# Refining a minibinder against a YqcC family protein

The binder covers a mixed surface of helices and loops on a YqcC family protein from Alteromonadaceae. Acidic and polar side chains border a hydrophobic patch, and one target loop offers its backbone for hydrogen bonding with the second strand of the 94-residue minibinder.

Target sequence: MQARYSHYAMLADAVLEIEREMRRLALWTPEGSENVPTAQQLSSTEPFCIDTLHFPQWIQFVLLEKIRVLIEADAELPARSDIAPMAEEYFRPIPLSTDRLVEMIRELDRLITEA

Starting binder: MREPEEIEVTEEELEEIIRELGLPEAYFEDKHLLLKRYPPSELPPDSPEPPMAAIAVYRRGGRIILRFVERASEELVELLAESVREVLRRVRRR

Co-folded model of the target and the binder:
């Protein structure tokens, strides 16, 4: 019953919820914006593209895209995911109500790691 | 922008750095990052980016390489790098 396909459905839902919350908080980069990362920025090999992307950009253009591609390809999920500490540190000083987003990221970590 | 500073450490030294400096750790796939958030700074009021410095942790063939990554300010990276060096001086000269 807990086949990989039902797990992908939970991941797909988690991805959509994160996008919706990021849009609600105005953390999502609009299509055509000057803030859309360049191919060079996206090619960073540093963890979380910390040298070229802000954390919300990394979520939108790297993390969520990777999860969608893995689901579509019926591929193995990453062996390790503990993104929540980054979210906690990044959002803590920002005066936005980000608690829900951080919890959604924590849930994504669990879904990836417990697959 | 100048080349990122790199420091080679042992596993025990890395553990001491994390503990002494209270550095949160984040992971995704094989990527490992240590974080240091600093108190609110003189960043523009409309900036969404917090004043942070980060250390990328690279593991290659049993070696551990720390690379300091600038995000908000070269000064914050230098402060973090000096804090790491201070811990290492104490650990290495016991």
């Amino acid at each position: 019953m807990q086949a990989r396909y039902s797990h992908y459905a939970m991941l797909a839902d988690a991805v959509l919820e994160i996008e919706r919350e990021m849009r609600r908080l105005a953390l999502w980069t609009p299509e055509g914006s000057e803030n859309v990362p360049t191919a060079q920025q996206l090619s960073s090999t540093e963890p979380f593209c910390i040298d070229t992307l802000h954390f919300p950009q990394w979520i939108q253009f790297v993390l969520l895209e990777k999860i969608r591609v893995l689901i579509e390809a019926d591929a193995e999920l990453p062996a390790r995911s503990d993104i929540a500490p980054m979210a906690e540190e990044y959002f803590r000083p920002i005066p936005l109500s980000t608690d829900r987003l951080v919890e959604m990221i924590r849930e994504l970590d669990r879904l990836i790691t417990e697959a | 922008m100048r080349e990122p500073e790199e420091i080679e450490v042992t596993e025990e030294e890395l553990e001491e750095i994390i503990r002494e400096l209270g550095l949160p750790e984040a992971y995704f796939e094989d990527k490992h990052l240590l974080l240091k958030r600093y108190p609110p700074s003189e960043l523009p009021p409309d900036s969404p980016e917090p004043p942070m410095a980060a250390i990328a942790v690279y593991r290659r063939g049993g070696r551990i390489i720390l690379r300091f990554v600038e995000r908000a300010s070269e000064e914050l990276v230098e402060l973090l790098a000096e804090s790491v060096r201070e811990v290492l001086r104490r650990v290495r000269r016991r």

All structures and binding outcomes here are computed predictions, not measurements. Each design makes replacements in the current lead, initially the starting binder, and the contact partners named are always target residues.

Design 1. E49D/A81V shortens binder Glu49, which hydrogen-bonds to target His54 and Tyr90, and alters a helix position with no steady contact. The binder is predicted to bind about as strongly as before, and neither replacement is kept. Asp49 only grazes His54, suggesting that those hydrogen bonds are dispensable.

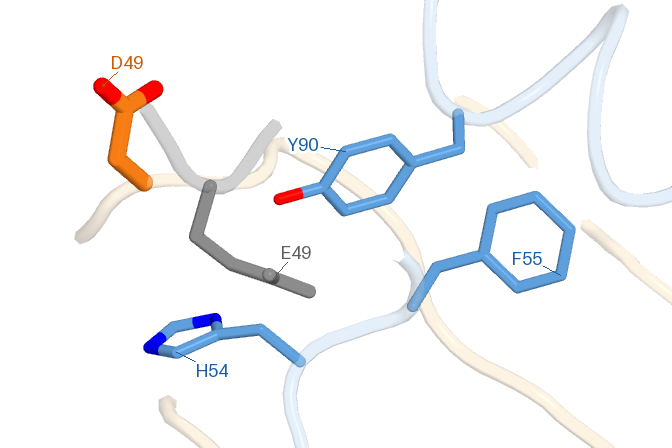
E49D near target His54, Phe55 and Tyr90, with the old side chain gray, the new one orange and target residues blue. Only one of the repeated predictions is pictured each time, with dashes for its possible hydrogen bonds; the text goes by what most predictions agree on, which may be fewer bonds.

Design 2. P24V/E25V/E29G/V69I alters the second strand and two loops. Binder Pro24 rests on target Glu89, Glu25 brushes Pro85, Glu29 touches Pro78 and salt-bridges Lys66, and Val69 meets Ile50 and Asp51. Predicted binding rises, making this the current lead. Val24 adds Pro85 and Ile69 adds Glu46, while Gly29 gives up the salt bridge but keeps a backbone bond to Arg80. The extra packing may help, though no replacement can be credited alone.

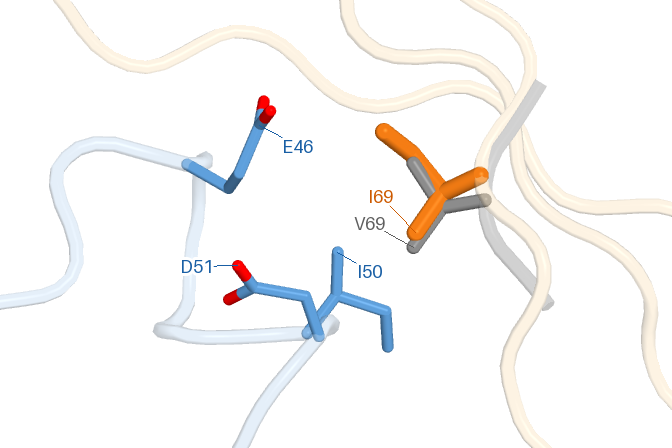
V69I beside target Glu46, Ile50 and Asp51.

Design 3. F28I/R37S changes binder Phe28, lodged among target Phe48, Trp58, Leu63, Lys66, Pro78 and Ile83, and third-strand Arg37, which salt-bridges Glu89 but lies against Arg92. The computed outcome is an improvement, and both replacements enter the current lead. Ile28 contacts Trp58, Pro78, Ser81 and Ile83, and Ser37 hydrogen-bonds to Glu89. Relief of repulsion between the arginines is a plausible reason.

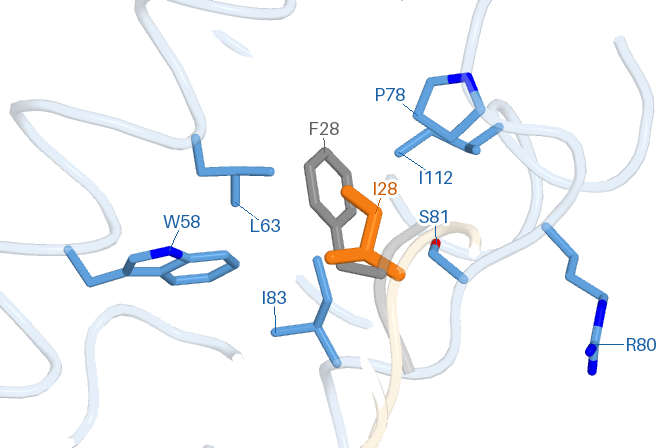
F28I among target Trp58, Leu63, Pro78 and Ile83.

Design 4. M52L/A56M/R67M/I69L replaces binder Met52, which lies on target Met86, Glu89 and Tyr90; Ala56, on Pro47; Arg67, salt-bridged to Glu46; and Ile69, on Glu46, Ile50 and Asp51. This binder is expected to bind far more weakly. Leu52 loses Met86 and neutral Met67 loses the salt bridge, either of which could contribute.

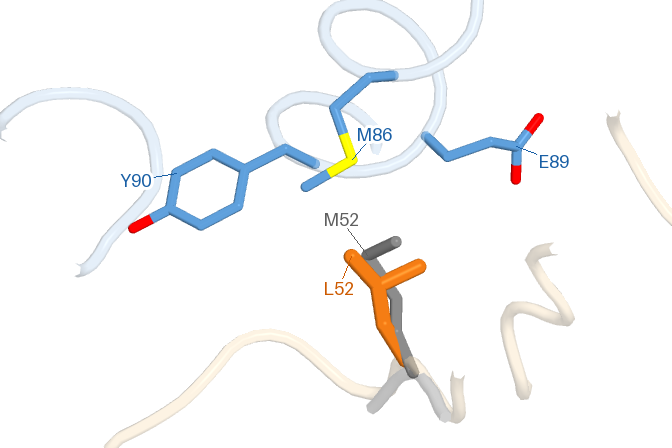
M52L beside target Met86, Glu89 and Tyr90.

Design 5. I28V/L35F/R67Q/I69E changes binder Ile28 in the target's Trp58 pocket, Leu35 on Met86, and Arg67 and Ile69 beside Glu46. Modelled binding drops sharply. Val28 and Phe35 still make hydrophobic contacts, but Gln67 offers only a hydrogen bond and Glu69 brings negative charge near Glu46. A poorer charge match with this acidic loop is a likely cause.

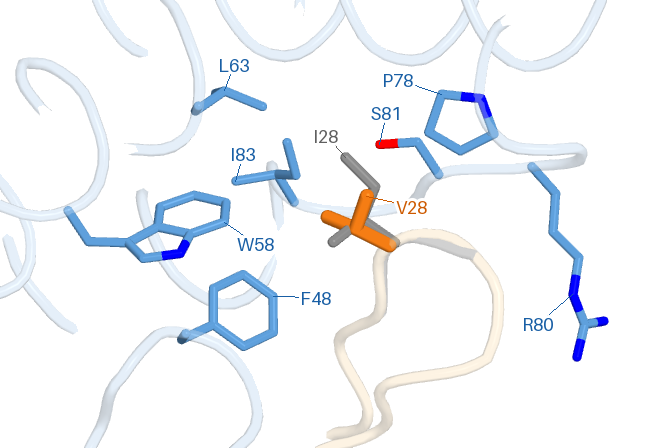
I28V among target Phe48, Trp58, Pro78 and Ile83.

Design 6. E3V/H32I replaces binder Glu3, which has no steady contact, and His32, which skims target Pro47 and Arg80. The predicted outcome is essentially no change, so the current lead stands. Ile32 remains just as peripheral, probably burying little of its hydrophobic surface against the target.

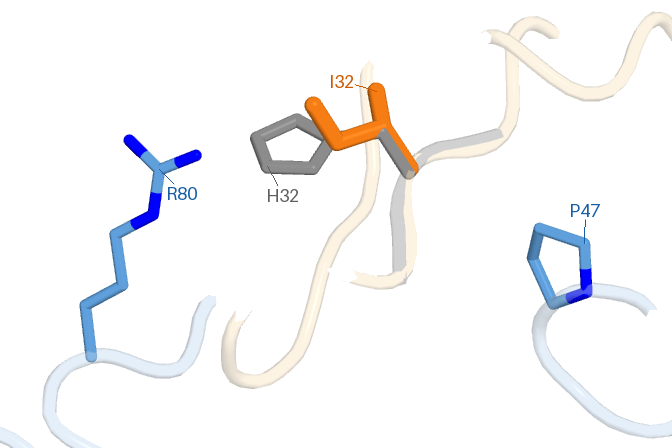
H32I near target Pro47 and Arg80.

Design 7. I28F/H32I pairs the same peripheral replacement with a return to phenylalanine in the target's Trp58 pocket. The binder is predicted to bind about as strongly as the current lead, which stays. Phe28 reaches Leu63 and Lys66 but leaves Ser81. The pocket seems to accept either residue, pointing to R37S as the likelier source of the gain in design 3.

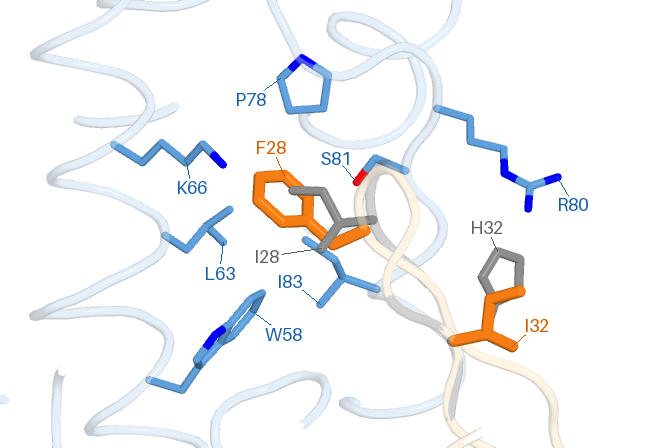
I28F/H32I with target Trp58, Leu63, Lys66 and Pro78.

Design 8. A26F/H32E/L35W/M52F alters peripheral His32 and puts aromatic rings in place of binder Ala26, Leu35 and Met52, which all touch target Met86. Computed binding falls steeply. Phe26 keeps its partners and Trp35 adds Glu89 and Tyr90, but Phe52 shifts to Ile50. Together the rings may overcrowd the space around Met86.

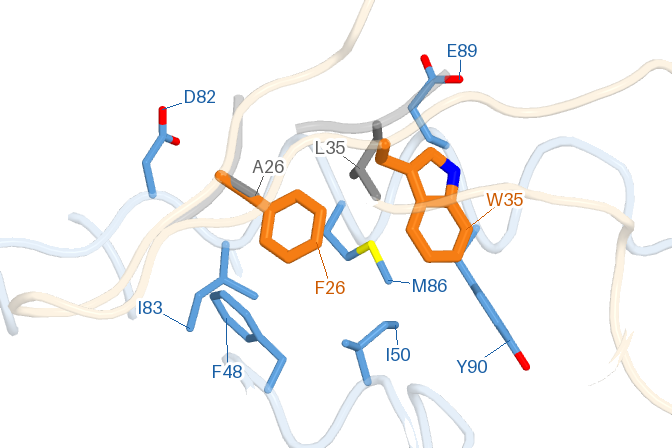
A26F/L35W with target Phe48, Met86, Glu89 and Tyr90.

Design 9. I28F/E82R revisits binder Ile28, against target Trp58, and reverses a charge on the binder's second helix, outside the interface. No appreciable change is predicted, and neither replacement is kept. Phe28 extends to Phe48, Leu63 and Lys66, again suggesting that isoleucine already fills the pocket adequately.

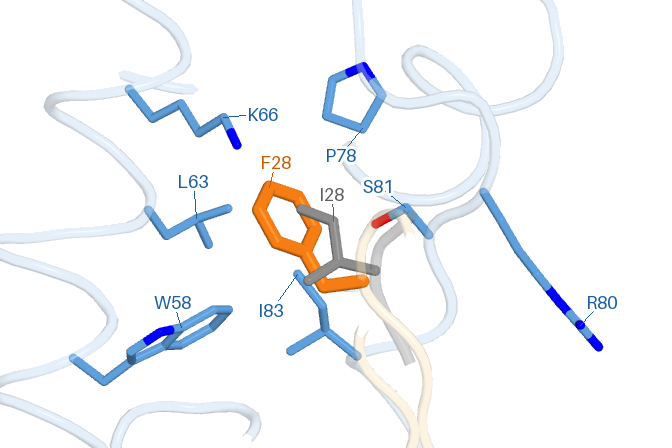
I28F among target Trp58, Leu63, Lys66 and Ile83.

Design 10. R2S/P40Q changes two binder loop residues that lack steady target contacts. The binder is expected to bind much as before, leaving the current lead in place. Ser2 stays clear and Gln40 merely brushes target Pro93, probably too lightly to matter.

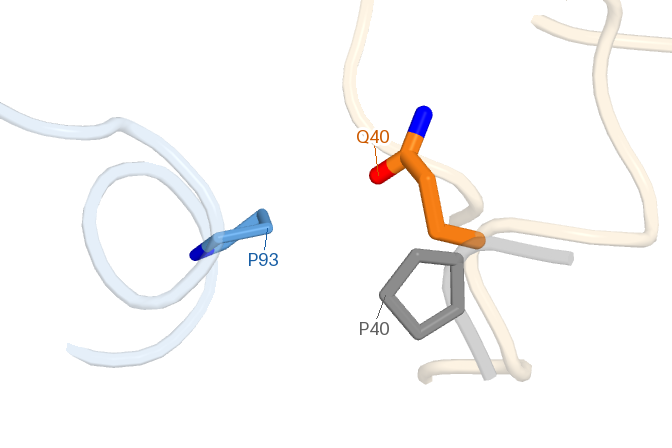
P40Q near target Pro93.

Design 11. K31R/S37N/M52F/I69K replaces binder Lys31, bonded to the backbone of target Thr45; Ser37, bonded to Glu89; Met52, on the Met86 helix; and Ile69, on the acidic loop. Predicted binding drops substantially. Arg31 and Asn37 keep their partners, and Lys69 even salt-bridges Glu46. Phe52 loses Glu89 and Lys69 loses Asp51, but the contacts do not clearly explain so large a decline.

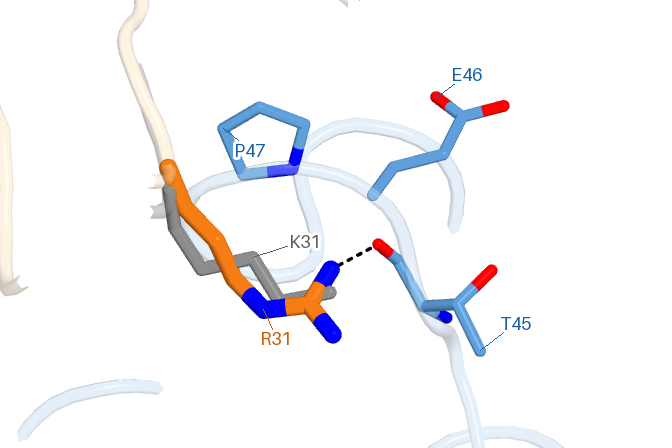
K31R beside target Thr45, Glu46 and Pro47.

Design 12. A26G/L35Y/E49K/P51N changes binder Ala26, on target Phe48 and Met86; Leu35, on Met86; Glu49, bonded to His54 and Tyr90; and Pro51, on Pro93. The modelled outcome is a large decline. Gly26 hardly reaches its partners, Tyr35 trades Met86 for Glu89, and Lys49 and Asn51 disengage. Lost hydrophobic packing probably contributes.

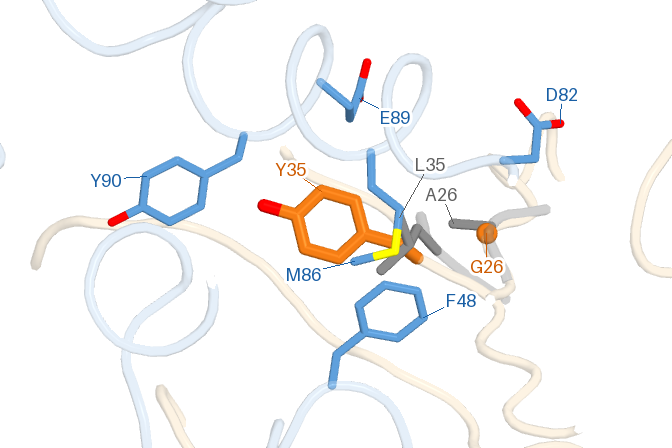
A26G/L35Y with target Phe48, Asp82, Met86 and Glu89.

Design 13. Y27Q/R67Y replaces binder Tyr27, which lies along target Arg80, Ser81 and Asp82, and Arg67, paired with Glu46. This binder is predicted to bind much more weakly. Gln27 keeps the backbone bond to Asp82 but packs only against Arg80, while Tyr67 finds no steady partner. Reduced packing, the missing salt bridge or both may be responsible.

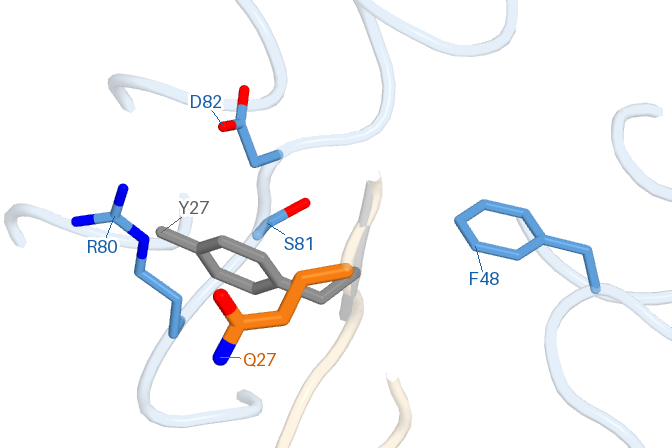
Y27Q beside target Phe48, Arg80, Ser81 and Asp82.

Design 14. L35V/P50A trims binder Leu35, on target Met86, and Pro50, on Tyr90 and Pro93. Computed binding drops. Val35 only skims Met86, Ala50 loses contact, and binder Glu49 and Met52 both let go of Tyr90. The smaller side chains seem to leave this helix poorly covered.

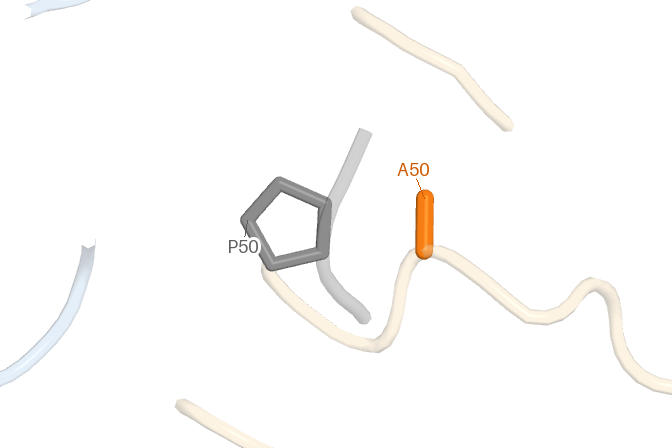
P50A, with the old binder laid onto the new pose and no target residue close enough to draw.

Design 15. G29V/L35F/M52Y/I69M changes binder Gly29, backbone-bonded to target Arg80; Leu35 and Met52, on Met86; and Ile69, on the acidic loop. The predicted outcome is a steep decline. Val29 touches Pro78, which binder Ile28 loses; Phe35 spreads onto Glu89 and Tyr90; Tyr52 retains only Tyr90; and Met69 leaves Asp51. The added bulk may displace neighbors that fitted well.

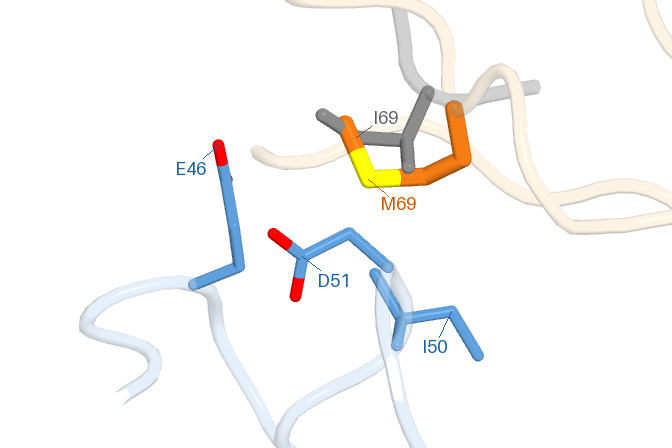
I69M beside target Glu46, Ile50 and Asp51.

Design 16. L33K/E49L replaces binder Leu33, nestled against target Pro47, Phe48 and Ile50, and Glu49, bonded to His54 and Tyr90. The binder is expected to bind far more weakly. Leu49 still touches both partners, but Lys33 only grazes Pro47, and binder Lys31 loses its hold on the same loop. Placing a charge on this hydrophobic patch is the likelier problem.

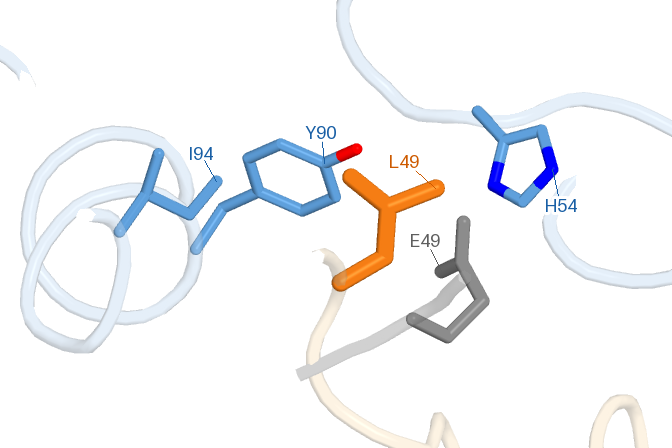
E49L near target His54, Tyr90 and Ile94.

Design 17. A26E/P50V/Y58R/R67K changes binder Ala26, on target Phe48 and Met86; Pro50, on Tyr90 and Pro93; Tyr58, hydrogen-bonded to Thr45 and Glu46; and Arg67, paired with Glu46. Modelled binding falls sharply. The binder's placement is too uncertain to read contacts from, so a penalty for burying Glu26 is only a conjecture.

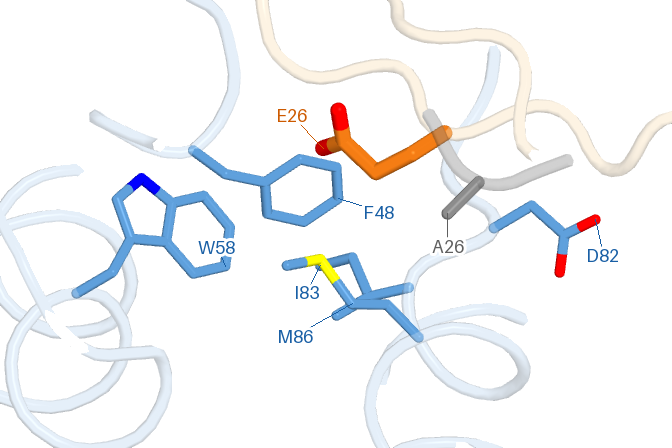
A26E with target Phe48, Trp58, Ile83 and Met86.

Design 18. I28D/L35F replaces binder Ile28, in the target's Trp58 pocket, and Leu35, on Met86. The computed outcome is a large decline. Asp28 salt-bridges Lys66 and hydrogen-bonds to the Phe48 backbone, but leaves Pro78 and Ile83, and binder Gly29 loses its bond to Arg80. The new bonds may not repay the cost of stripping water from a carboxylate, although Phe35, now also touching Glu89, could share the blame.

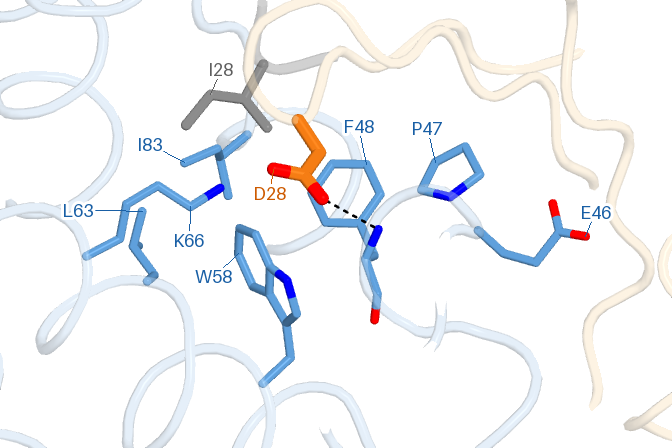
I28D among target Pro47, Phe48, Trp58 and Lys66.

Design 19. Y27F/I69V removes the hydroxyl from binder Tyr27, along target Arg80 to Asp82, and shortens Ile69 on the acidic loop. The binder is predicted to bind about as strongly as before, and the current lead stays. Phe27 preserves the tyrosine's contacts, suggesting that the ring suffices. Val69 loses Glu46 at little apparent cost, hinting that the gain in design 2 comes from its other replacements.

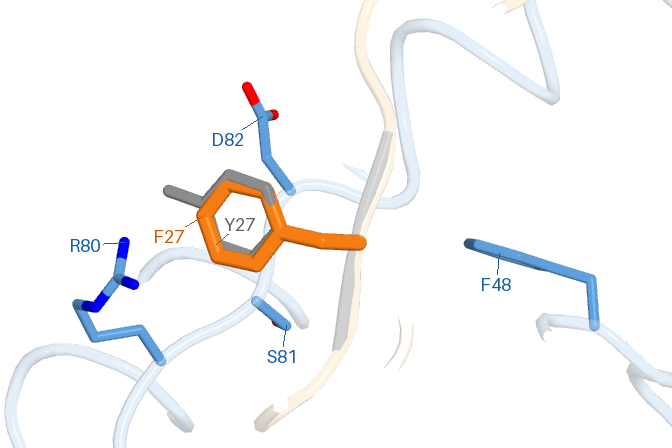
Y27F beside target Phe48, Arg80, Ser81 and Asp82.

The best binder overall is design 3, carrying P24V/E25V/F28I/E29G/R37S/V69I. Its interface is modelled confidently, and it is predicted to bind better than the starting binder.

Final sequence: MREPEEIEVTEEELEEIIRELGLVVAYIGDKHLLLKSYPPSELPPDSPEPPMAAIAVYRRGGRIILRFIERASEELVELLAESVREVLRRVRRR

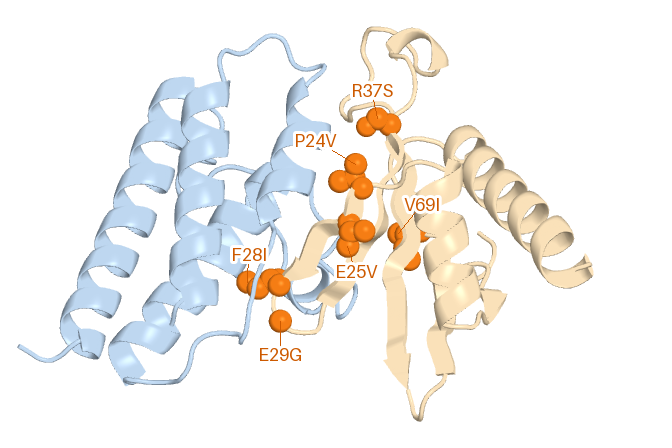
The final complex, with the target pale blue, the binder pale orange and side chains that differ from the start as orange spheres.

The predictions favor a binder whose backbone at positions 27 and 29 pairs with target Asp82 and Arg80, with an aromatic ring at 27 and isoleucine or phenylalanine at 28 filling the Trp58 pocket. Binder Val24, Val25 and Gly29 are supported only as a group. Binder Ala26, Leu33, Leu35 and Met52 supply closely fitted hydrophobic cover for target Phe48 and Met86, and prolines at 50 and 51 extend it to Pro93. At the polar rim, the favored arrangement has binder Lys31, Tyr58 and Arg67 holding target Thr45 and Glu46, and a small neutral serine at 37 meeting Glu89.

The predictions disfavor designs that put charge at binder positions 26, 28 or 33, place aromatic bulk at 35 or 52, shrink 35 and 50 together, or give up Arg67. Because every design combines replacements, these preferences for single positions remain inferences.